How does a binder grip a surface where greasy side chains and exposed backbone lie among acidic groups? That is the problem posed by this site on a HicB-like antitoxin domain, where helices, strands and loops meet. The binder is a nanobody. All structures and binding effects below come from computational modelling, with none measured.

Target sequence: MNSMDYEVLLYKDEKGVFIAECVDLPGCISDGKTKQEAITNIREAILAYLESIKKETNELHSKAEIIKITI

Starting nanobody: EVQLVESGGGLVQPGGSLRLSCAASGVDVSRLGAGWFRQAPGKGREFVATHVDTEYIGRTNYADSVKGRFTISRDNAGNSVYLQMNSLRAEDTAVYYCLFYNLIRVPGKKYEFYWGQGTQVTVSS

Predicted starting complex, target first:
């Protein structure tokens, strides 16, 4: 886990499903049938979201002429 | 297999407009989140816009630097996402990448991320 805190909005929808949205990472949204499940899922979703962005940044740099500069 | 084809980039003067398109094949994007990210030389890939439309929630988000100037939209029948960019500025110069993704947990399945290969947008006099 990095040293930054992530702010998450947690609420229930009209069907009783818990929704978790990461305020700091727009579009990073997850759900769960219980509050604890939604918290677990958004934690995993945040990590996956950040990892995907980091991976694609490194791959672009390695494939383009600039890639020989950074990965 | 999954393929994303981006188009609409190019060279434009400050104040101009461009419309980026991203068409997907090999996956049904109607149940996926969609987004646009950009990367300027020597910088990390940064968020531009996302559109999430699930059975539970609909959300459209924009980076503060593009609010009021850029509009994300999608055409599920055409399996596509778009970015309308108006009032372009020099600082908007970057390679723009489309993304389709799913962060809804499904037991036994990994999260999905499908990135385009990018289209160059250059805003210069």
């Amino acid at each position: 886990m990095n040293s930054m805190d992530y702010e998450v909005l947690l609420y229930k929808d009209e069907k009783g499903v818990f929704i978790a949205e990461c305020v700091d990472l727009p579009g990073c949204i997850s759900d769960g049938k219980t509050k604890q499940e939604a918290i677990t899922n958004i934690r995993e979703a945040i990590l996956a979201y950040l990892e995907s962005i980091k991976k694609e940044t490194n791959e672009l740099h390695s494939k383009a002429e600039i890639i020989k500069i950074t990965i | 297999e999954v393929q994303l084809v981006e188009s609409g980039g190019g060279l434009v003067q400050p104040g101009g407009s461009l419309r980026l398109s991203c068409a997907a094949s090999g996956v049904d994007v109607s149940r996926l989140g969609a987004g646009w990210f950009r990367q300027a030389p020597g910088k990390g890939r940064e968020f531009v816009a996302t559109h999430v439309d699930t059975e539970y929630i609909g959300r459209t988000n924009y980076a503060d630097s593009v609010k009021g100037r850029f509009t994300i939209s999608r055409d599920n029948a055409g399996n596509s996402v778009y970015l309308q960019m108006n009032s372009l500025r020099a600082e908007d110069t970057a390679v723009y990448y489309c993304l389709f993704y799913n962060l809804i947990r499904v037991p036994g399945k990994k999260y999905e991320f499908y990135w385009g290969q990018g289209t160059q947008v250059t805003v210069s006099s």

Residues are numbered sequentially along each chain, without an antibody numbering scheme. Substitutions are always in the nanobody, whose variable loops are CDR1, CDR2 and CDR3. Each mutant is built from and compared with the working design, the best so far.

## Mutant 1

What does L103->D do in CDR3?

Prediction: It is strongly harmful. L103 rests against target C28, A45 and Y49, and with aspartate no reliable binding pose emerges. Burying a charge in this nonpolar pocket is probably too costly.

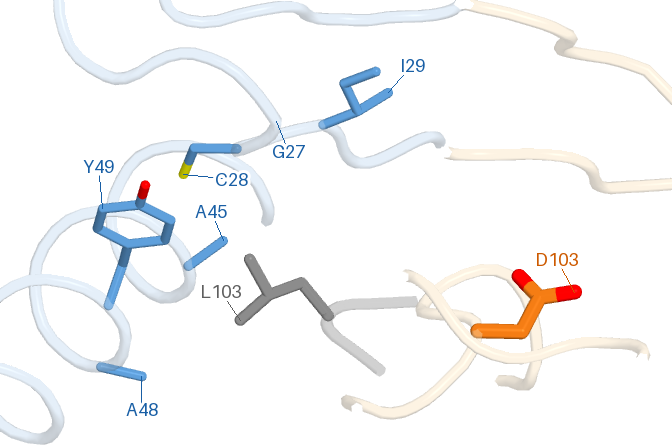
L103->D overlaid on the earlier pose near target C28, A45 and Y49, with the old side chain gray, the new orange and the target blue. Dashes in these pictures mark polar contacts in a single prediction; some don't hold up in repeat predictions, and the text doesn't count them.

## Mutant 2

How does Y111->F fare, further along CDR3?

Prediction: It stabilizes the complex and is carried forward. The ring still lies on target E44 and A45, though it leaves A48, and binder L103 gains a backbone hydrogen bond to target S30. Removing the hydroxyl may let the loop settle better.

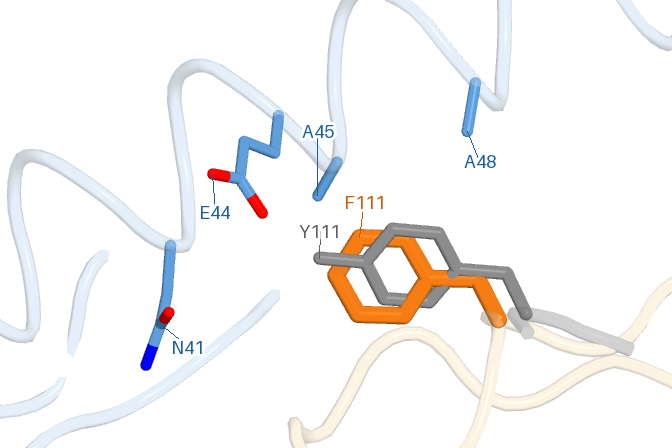
Y111->F beside target E44, A45 and A48.

## Mutant 3

What follows from Y101->L + F111->Y in CDR3?

Prediction: The pair greatly destabilizes the complex, leaving its arrangement uncertain. Y101 covers target G27 and hydrogen-bonds to its backbone. Since Y111 simply restores the starting residue, leucine is the likely cause, perhaps fitting glycine's flat surface less well than a ring.

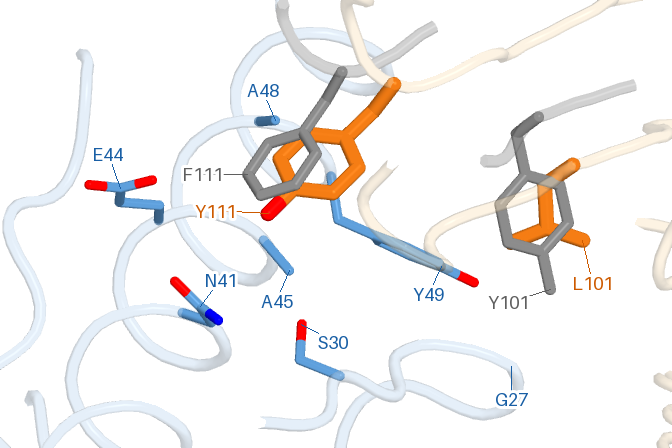
Y101->L + F111->Y around target G27, A45 and Y49.

## Mutant 4

What is the effect of I104->V in CDR3?

Prediction: This one is harmful. Isoleucine leans on target S30 and D31, which valine only grazes. Being a carbon shorter, it probably lacks the reach.

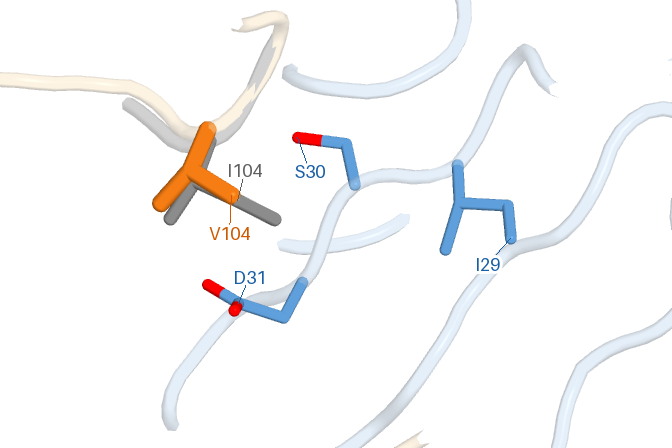
I104->V next to target S30 and D31.

## Mutant 5

How does CDR2 respond to D53->S + E55->R?

Prediction: The pair is helpful and joins the working design. Position 53 makes no lasting contact either way. Position 55 trades a salt bridge with target K15 for one with D31, while binder Y56 shifts from target D13 toward I29 and S30. Arginine plausibly suits these acidic strands, although the two substitutions are not tested separately.

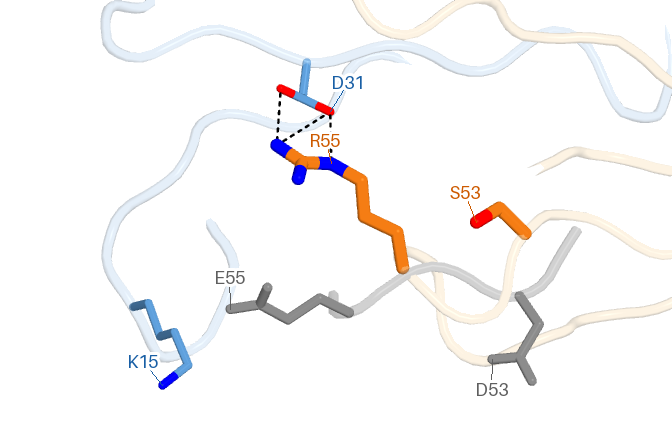
D53->S + E55->R with target K15 and D31.

## Mutant 6

What happens with Y101->R + L103->A + F111->Y in CDR3?

Prediction: Together they are very harmful, and no convincing pose remains. Arginine puts a charge where a ring covers target G27 and Y49, and alanine probably underfills the pocket by C28 and A45. The blame cannot be apportioned.

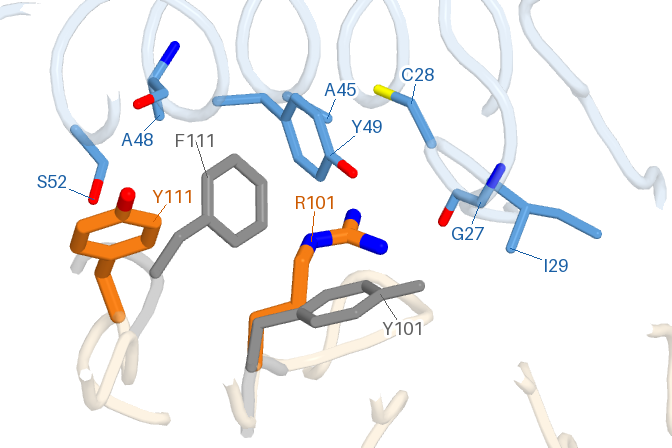
Y101->R and F111->Y overlaid on the earlier pose near target G27, A48 and Y49.

## Mutant 7

Where does Y101->F + I104->L + F111->Y leave CDR3?

Prediction: The combination destabilizes the complex. F101 stays on target G27 but loses the hydrogen bond and the Y49 contact. L104 only brushes D31, Y111 keeps the same partners, and binder L103 loses its backbone bond to target S30. No single cause is isolated.

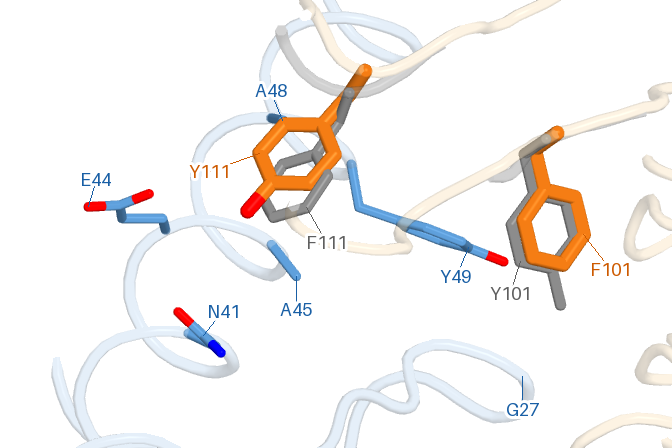
Y101->F and F111->Y near target G27, A45 and Y49.

## Mutant 8

What about T50->S in CDR2 with Y101->T in CDR3 (T50->S + Y101->T)?

Prediction: A large destabilization follows, with no dependable pose. Both original residues touch target G27, and both replacements are smaller. Losing the ring that also reaches Y49 is plausibly the greater cost.

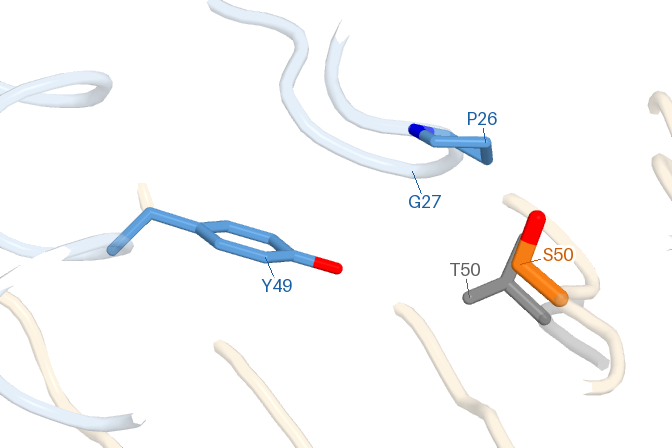
T50->S near target P26, G27 and Y49.

## Mutant 9

How does G33->N + T50->S, spanning CDR1 and CDR2, turn out?

Prediction: It is helpful, and both substitutions are kept. G33 has no steady contact, whereas asparagine just reaches target G27 and I29. S50 lightly touches P26 and G27. Such faint contacts explain little of the gain, but serine's tolerance here points to T101 as the previous mutant's problem.

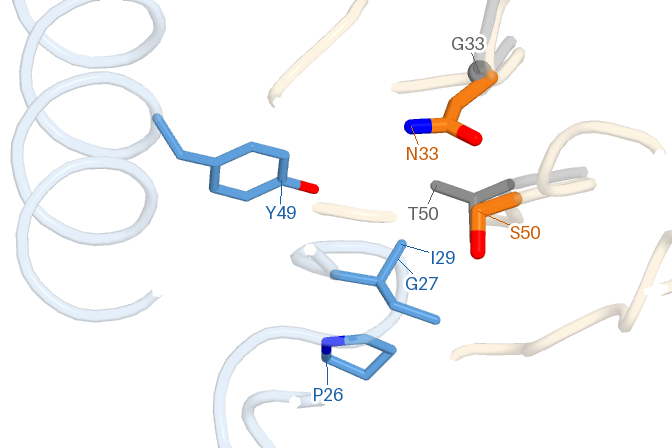
G33->N + T50->S by target P26, G27 and I29.

## Mutant 10

What does L103->I do in CDR3?

Prediction: It is severely harmful. Isoleucine still meets target C28 and A45, but the backbone hydrogen bond to S30 disappears, as does binder Y56's contact with S30. Branching next to the backbone may distort the loop, suggesting that shape matters here as well as greasiness.

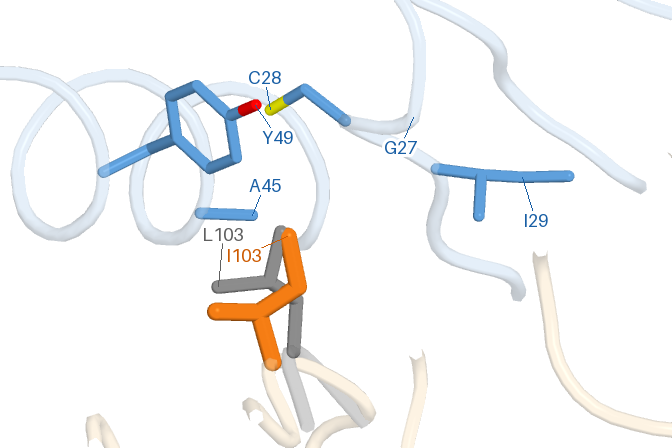
L103->I against target C28, A45 and Y49.

## Mutant 11

What comes of S50->T + Y56->F + Y101->F across CDR2 and CDR3?

Prediction: The trio stabilizes the complex and becomes the working design. T50 sits on target P26. F56 keeps I19 and I29 while giving up S30 and a hydrogen bond to D31. F101 still covers G27 and Y49, and binder N33 now makes the hydrogen bond to G27's backbone. That handover may make Y101's hydroxyl dispensable, though the credit is shared.

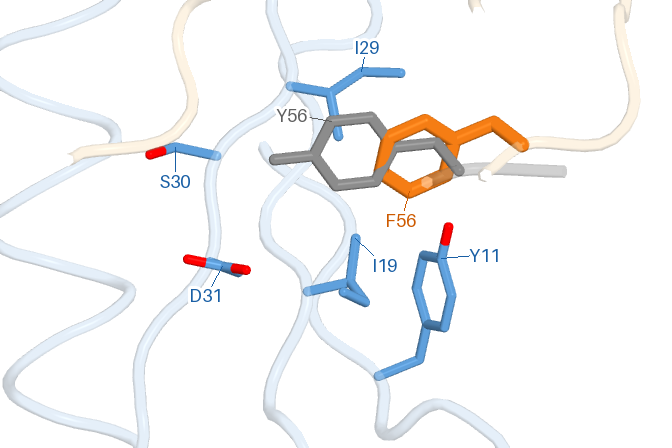
Y56->F beside target I19, I29 and D31.

## Mutant 12

How does CDR3 take L103->A + R105->M + F113->L?

Prediction: The complex is greatly destabilized and has no well-defined pose. Alanine shortens the pocket-filling residue, methionine cannot reproduce R105's salt bridge with target E44, and leucine replaces a ring lying on A48, Y49 and S52. Each could contribute.

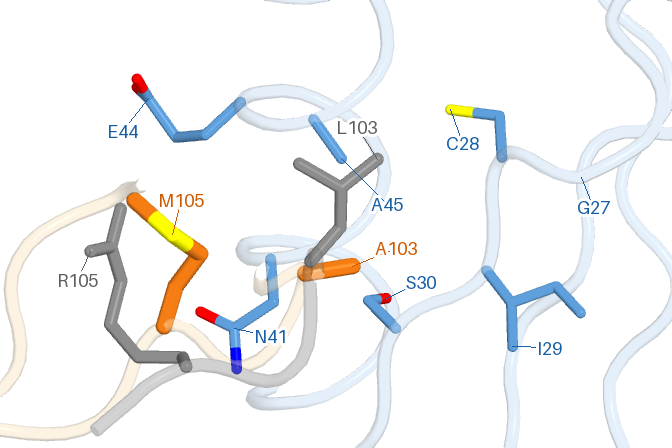
L103->A and R105->M near target C28, N41 and E44.

## Mutant 13

What is the result of R55->Q + L103->P, in CDR2 and CDR3?

Prediction: It is highly harmful, with the pose unresolved. Glutamine lacks the charge that pairs R55 with target D13 and D31. Proline has no backbone NH and restricts the loop, which may disrupt both the S30 bond and the pocket fit.

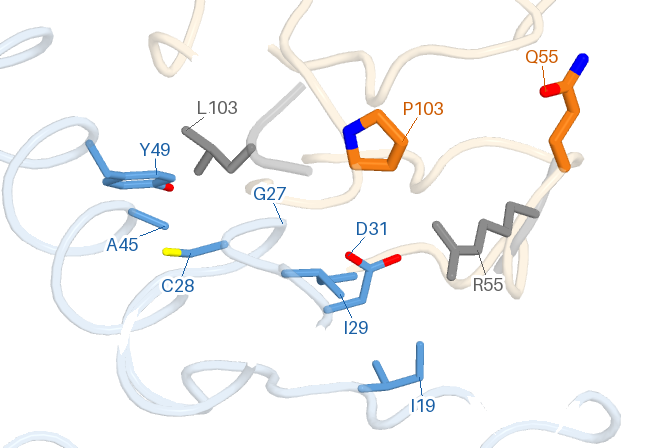
R55->Q + L103->P overlaid on the earlier pose near target C28, D31 and Y49.

## Mutant 14

How does V52->A + F113->E fare, in the same two loops?

Prediction: The pair strongly destabilizes the complex, and no credible pose is found. V52 only skims target G27 and I29, so the likelier cause is glutamate replacing the ring on A48, Y49 and S52, bringing negative charge to an already acidic helix.

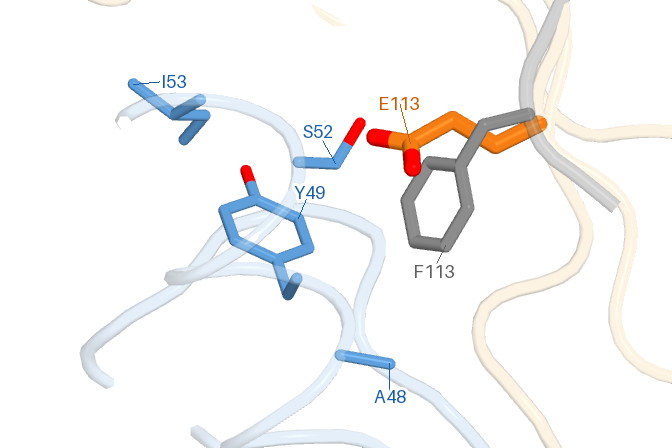
F113->E overlaid on the earlier pose by target A48, Y49 and S52.

## Mutant 15

What does N33->G + I104->L + F111->Y do to CDR1 and CDR3?

Prediction: It is very harmful, leaving no trustworthy pose. Glycine removes the side chain bonded to target G27, while the other substitutions alter residues lying on S30 and D31 and on E44, A45 and A48. Yet mutant 7 differs only in having Y56 and retains a pose, so these contacts do not fully explain the severity.

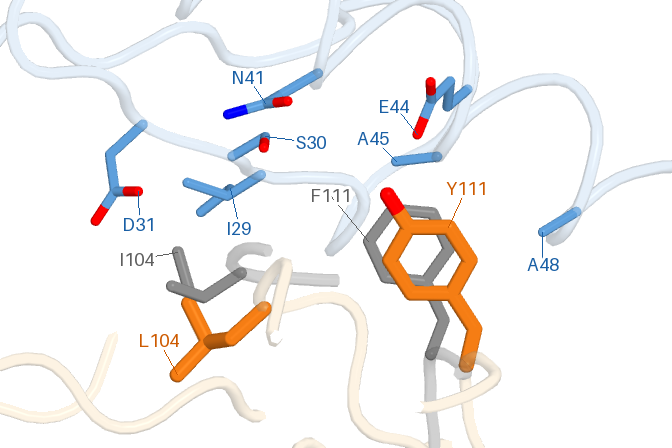
I104->L and F111->Y near target S30, D31 and E44.

## Mutant 16

What happens with L103->F + F113->S in CDR3?

Prediction: The effect is strongly destabilizing, and the model cannot place the binder with confidence. Phenylalanine may crowd the pocket at target C28 and A45, while serine probably leaves A48, Y49 and S52 uncovered.

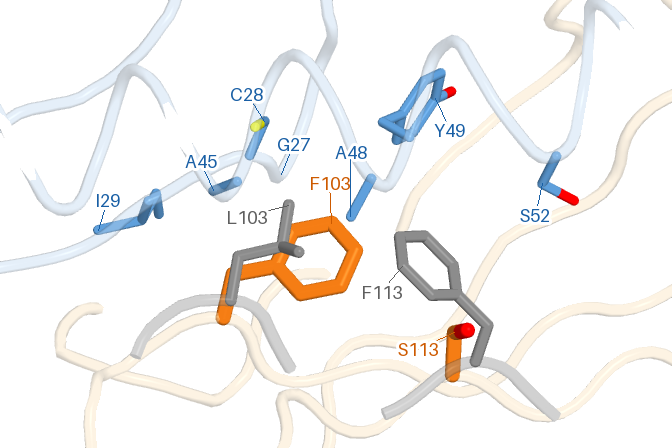
L103->F + F113->S around target C28, A45, Y49 and S52.

## Mutant 17

What does F113->L do on its own in CDR3?

Prediction: It is harmful. Leucine makes only glancing contact with target A48, Y49 and S52, suggesting that this helix face needs a broad ring. New contacts from binder F37 and R55 do not compensate. The pose survives, so mutant 12's larger loss probably involves its other substitutions.

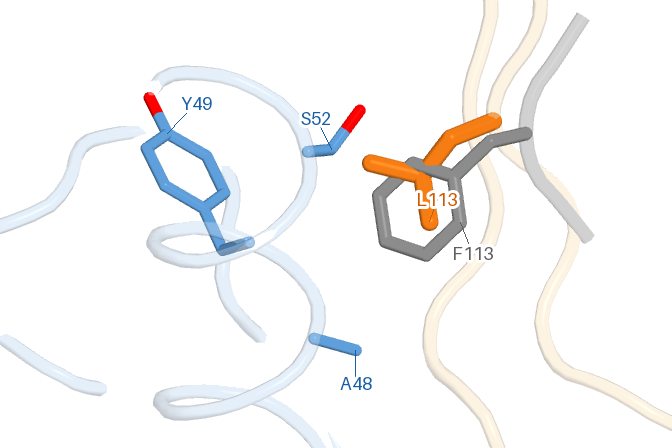
F113->L over target A48, Y49 and S52.

## Mutant 18

How does F56->Y + F111->Y, in CDR2 and CDR3, compare?

Prediction: The two hydroxyls together destabilize the complex. Y111 gains a hydrogen bond to target E44 and Y56 reaches E21, but binder R59 loses its salt bridge with E21. The new polar contacts may not repay that loss and the cost of shedding water.

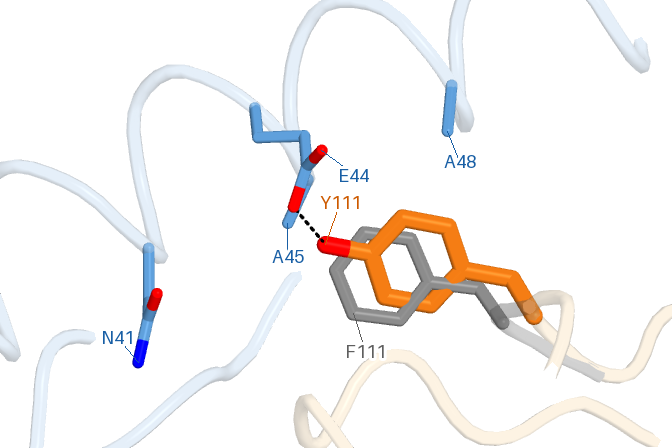
F111->Y beside target E44, A45 and A48.

## What the target wants

The best design is mutant 11, predicted to be far better than the start. It carries G33->N + D53->S + E55->R + Y56->F + Y101->F + Y111->F.

Final nanobody: EVQLVESGGGLVQPGGSLRLSCAASGVDVSRLNAGWFRQAPGKGREFVATHVSTRFIGRTNYADSVKGRFTISRDNAGNSVYLQMNSLRAEDTAVYYCLFFNLIRVPGKKFEFYWGQGTQVTVSS

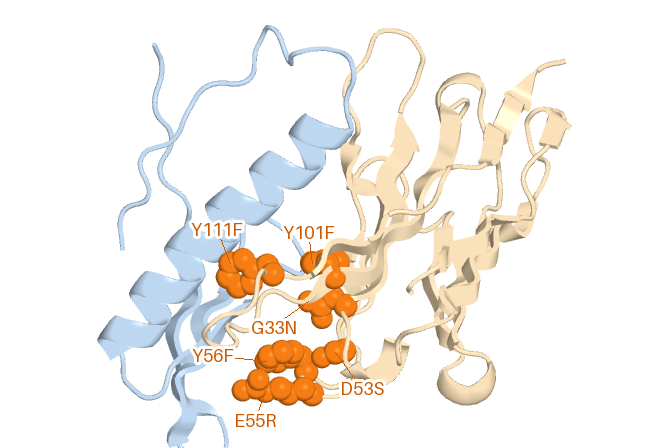
The final complex, with the target pale blue, the binder pale orange and side chains that differ from the start as orange spheres.

The predictions favor a nonpolar CDR3 core. Leucine at 103 fills the pocket formed by target C28, A45 and Y49 and bonds through its backbone to S30. Aromatic rings at 101 and 113 cover target G27 and the helix around Y49, and isoleucine at 104 reaches S30 and D31. Phenylalanine is preferred over tyrosine at 111 and, in the combinations tried, at 56, where it lies on target I19 and I29.

Around that core, the favored design offers N33 to the backbone of target G27 and arginines to the acids: R55 to D13 and D31, R59 to E21, and R105 to E44. Binder T50 and framework residues F37, R45, F47, N61 and W115 complete the interface along target P26 and the stretch from S52 to T57, though the framework is never varied.

The predictions argue against charge or a different shape at 103, nonaromatic residues at 101 or 113, shortening 104, and adding hydroxyls merely because a hydrogen bond is within reach.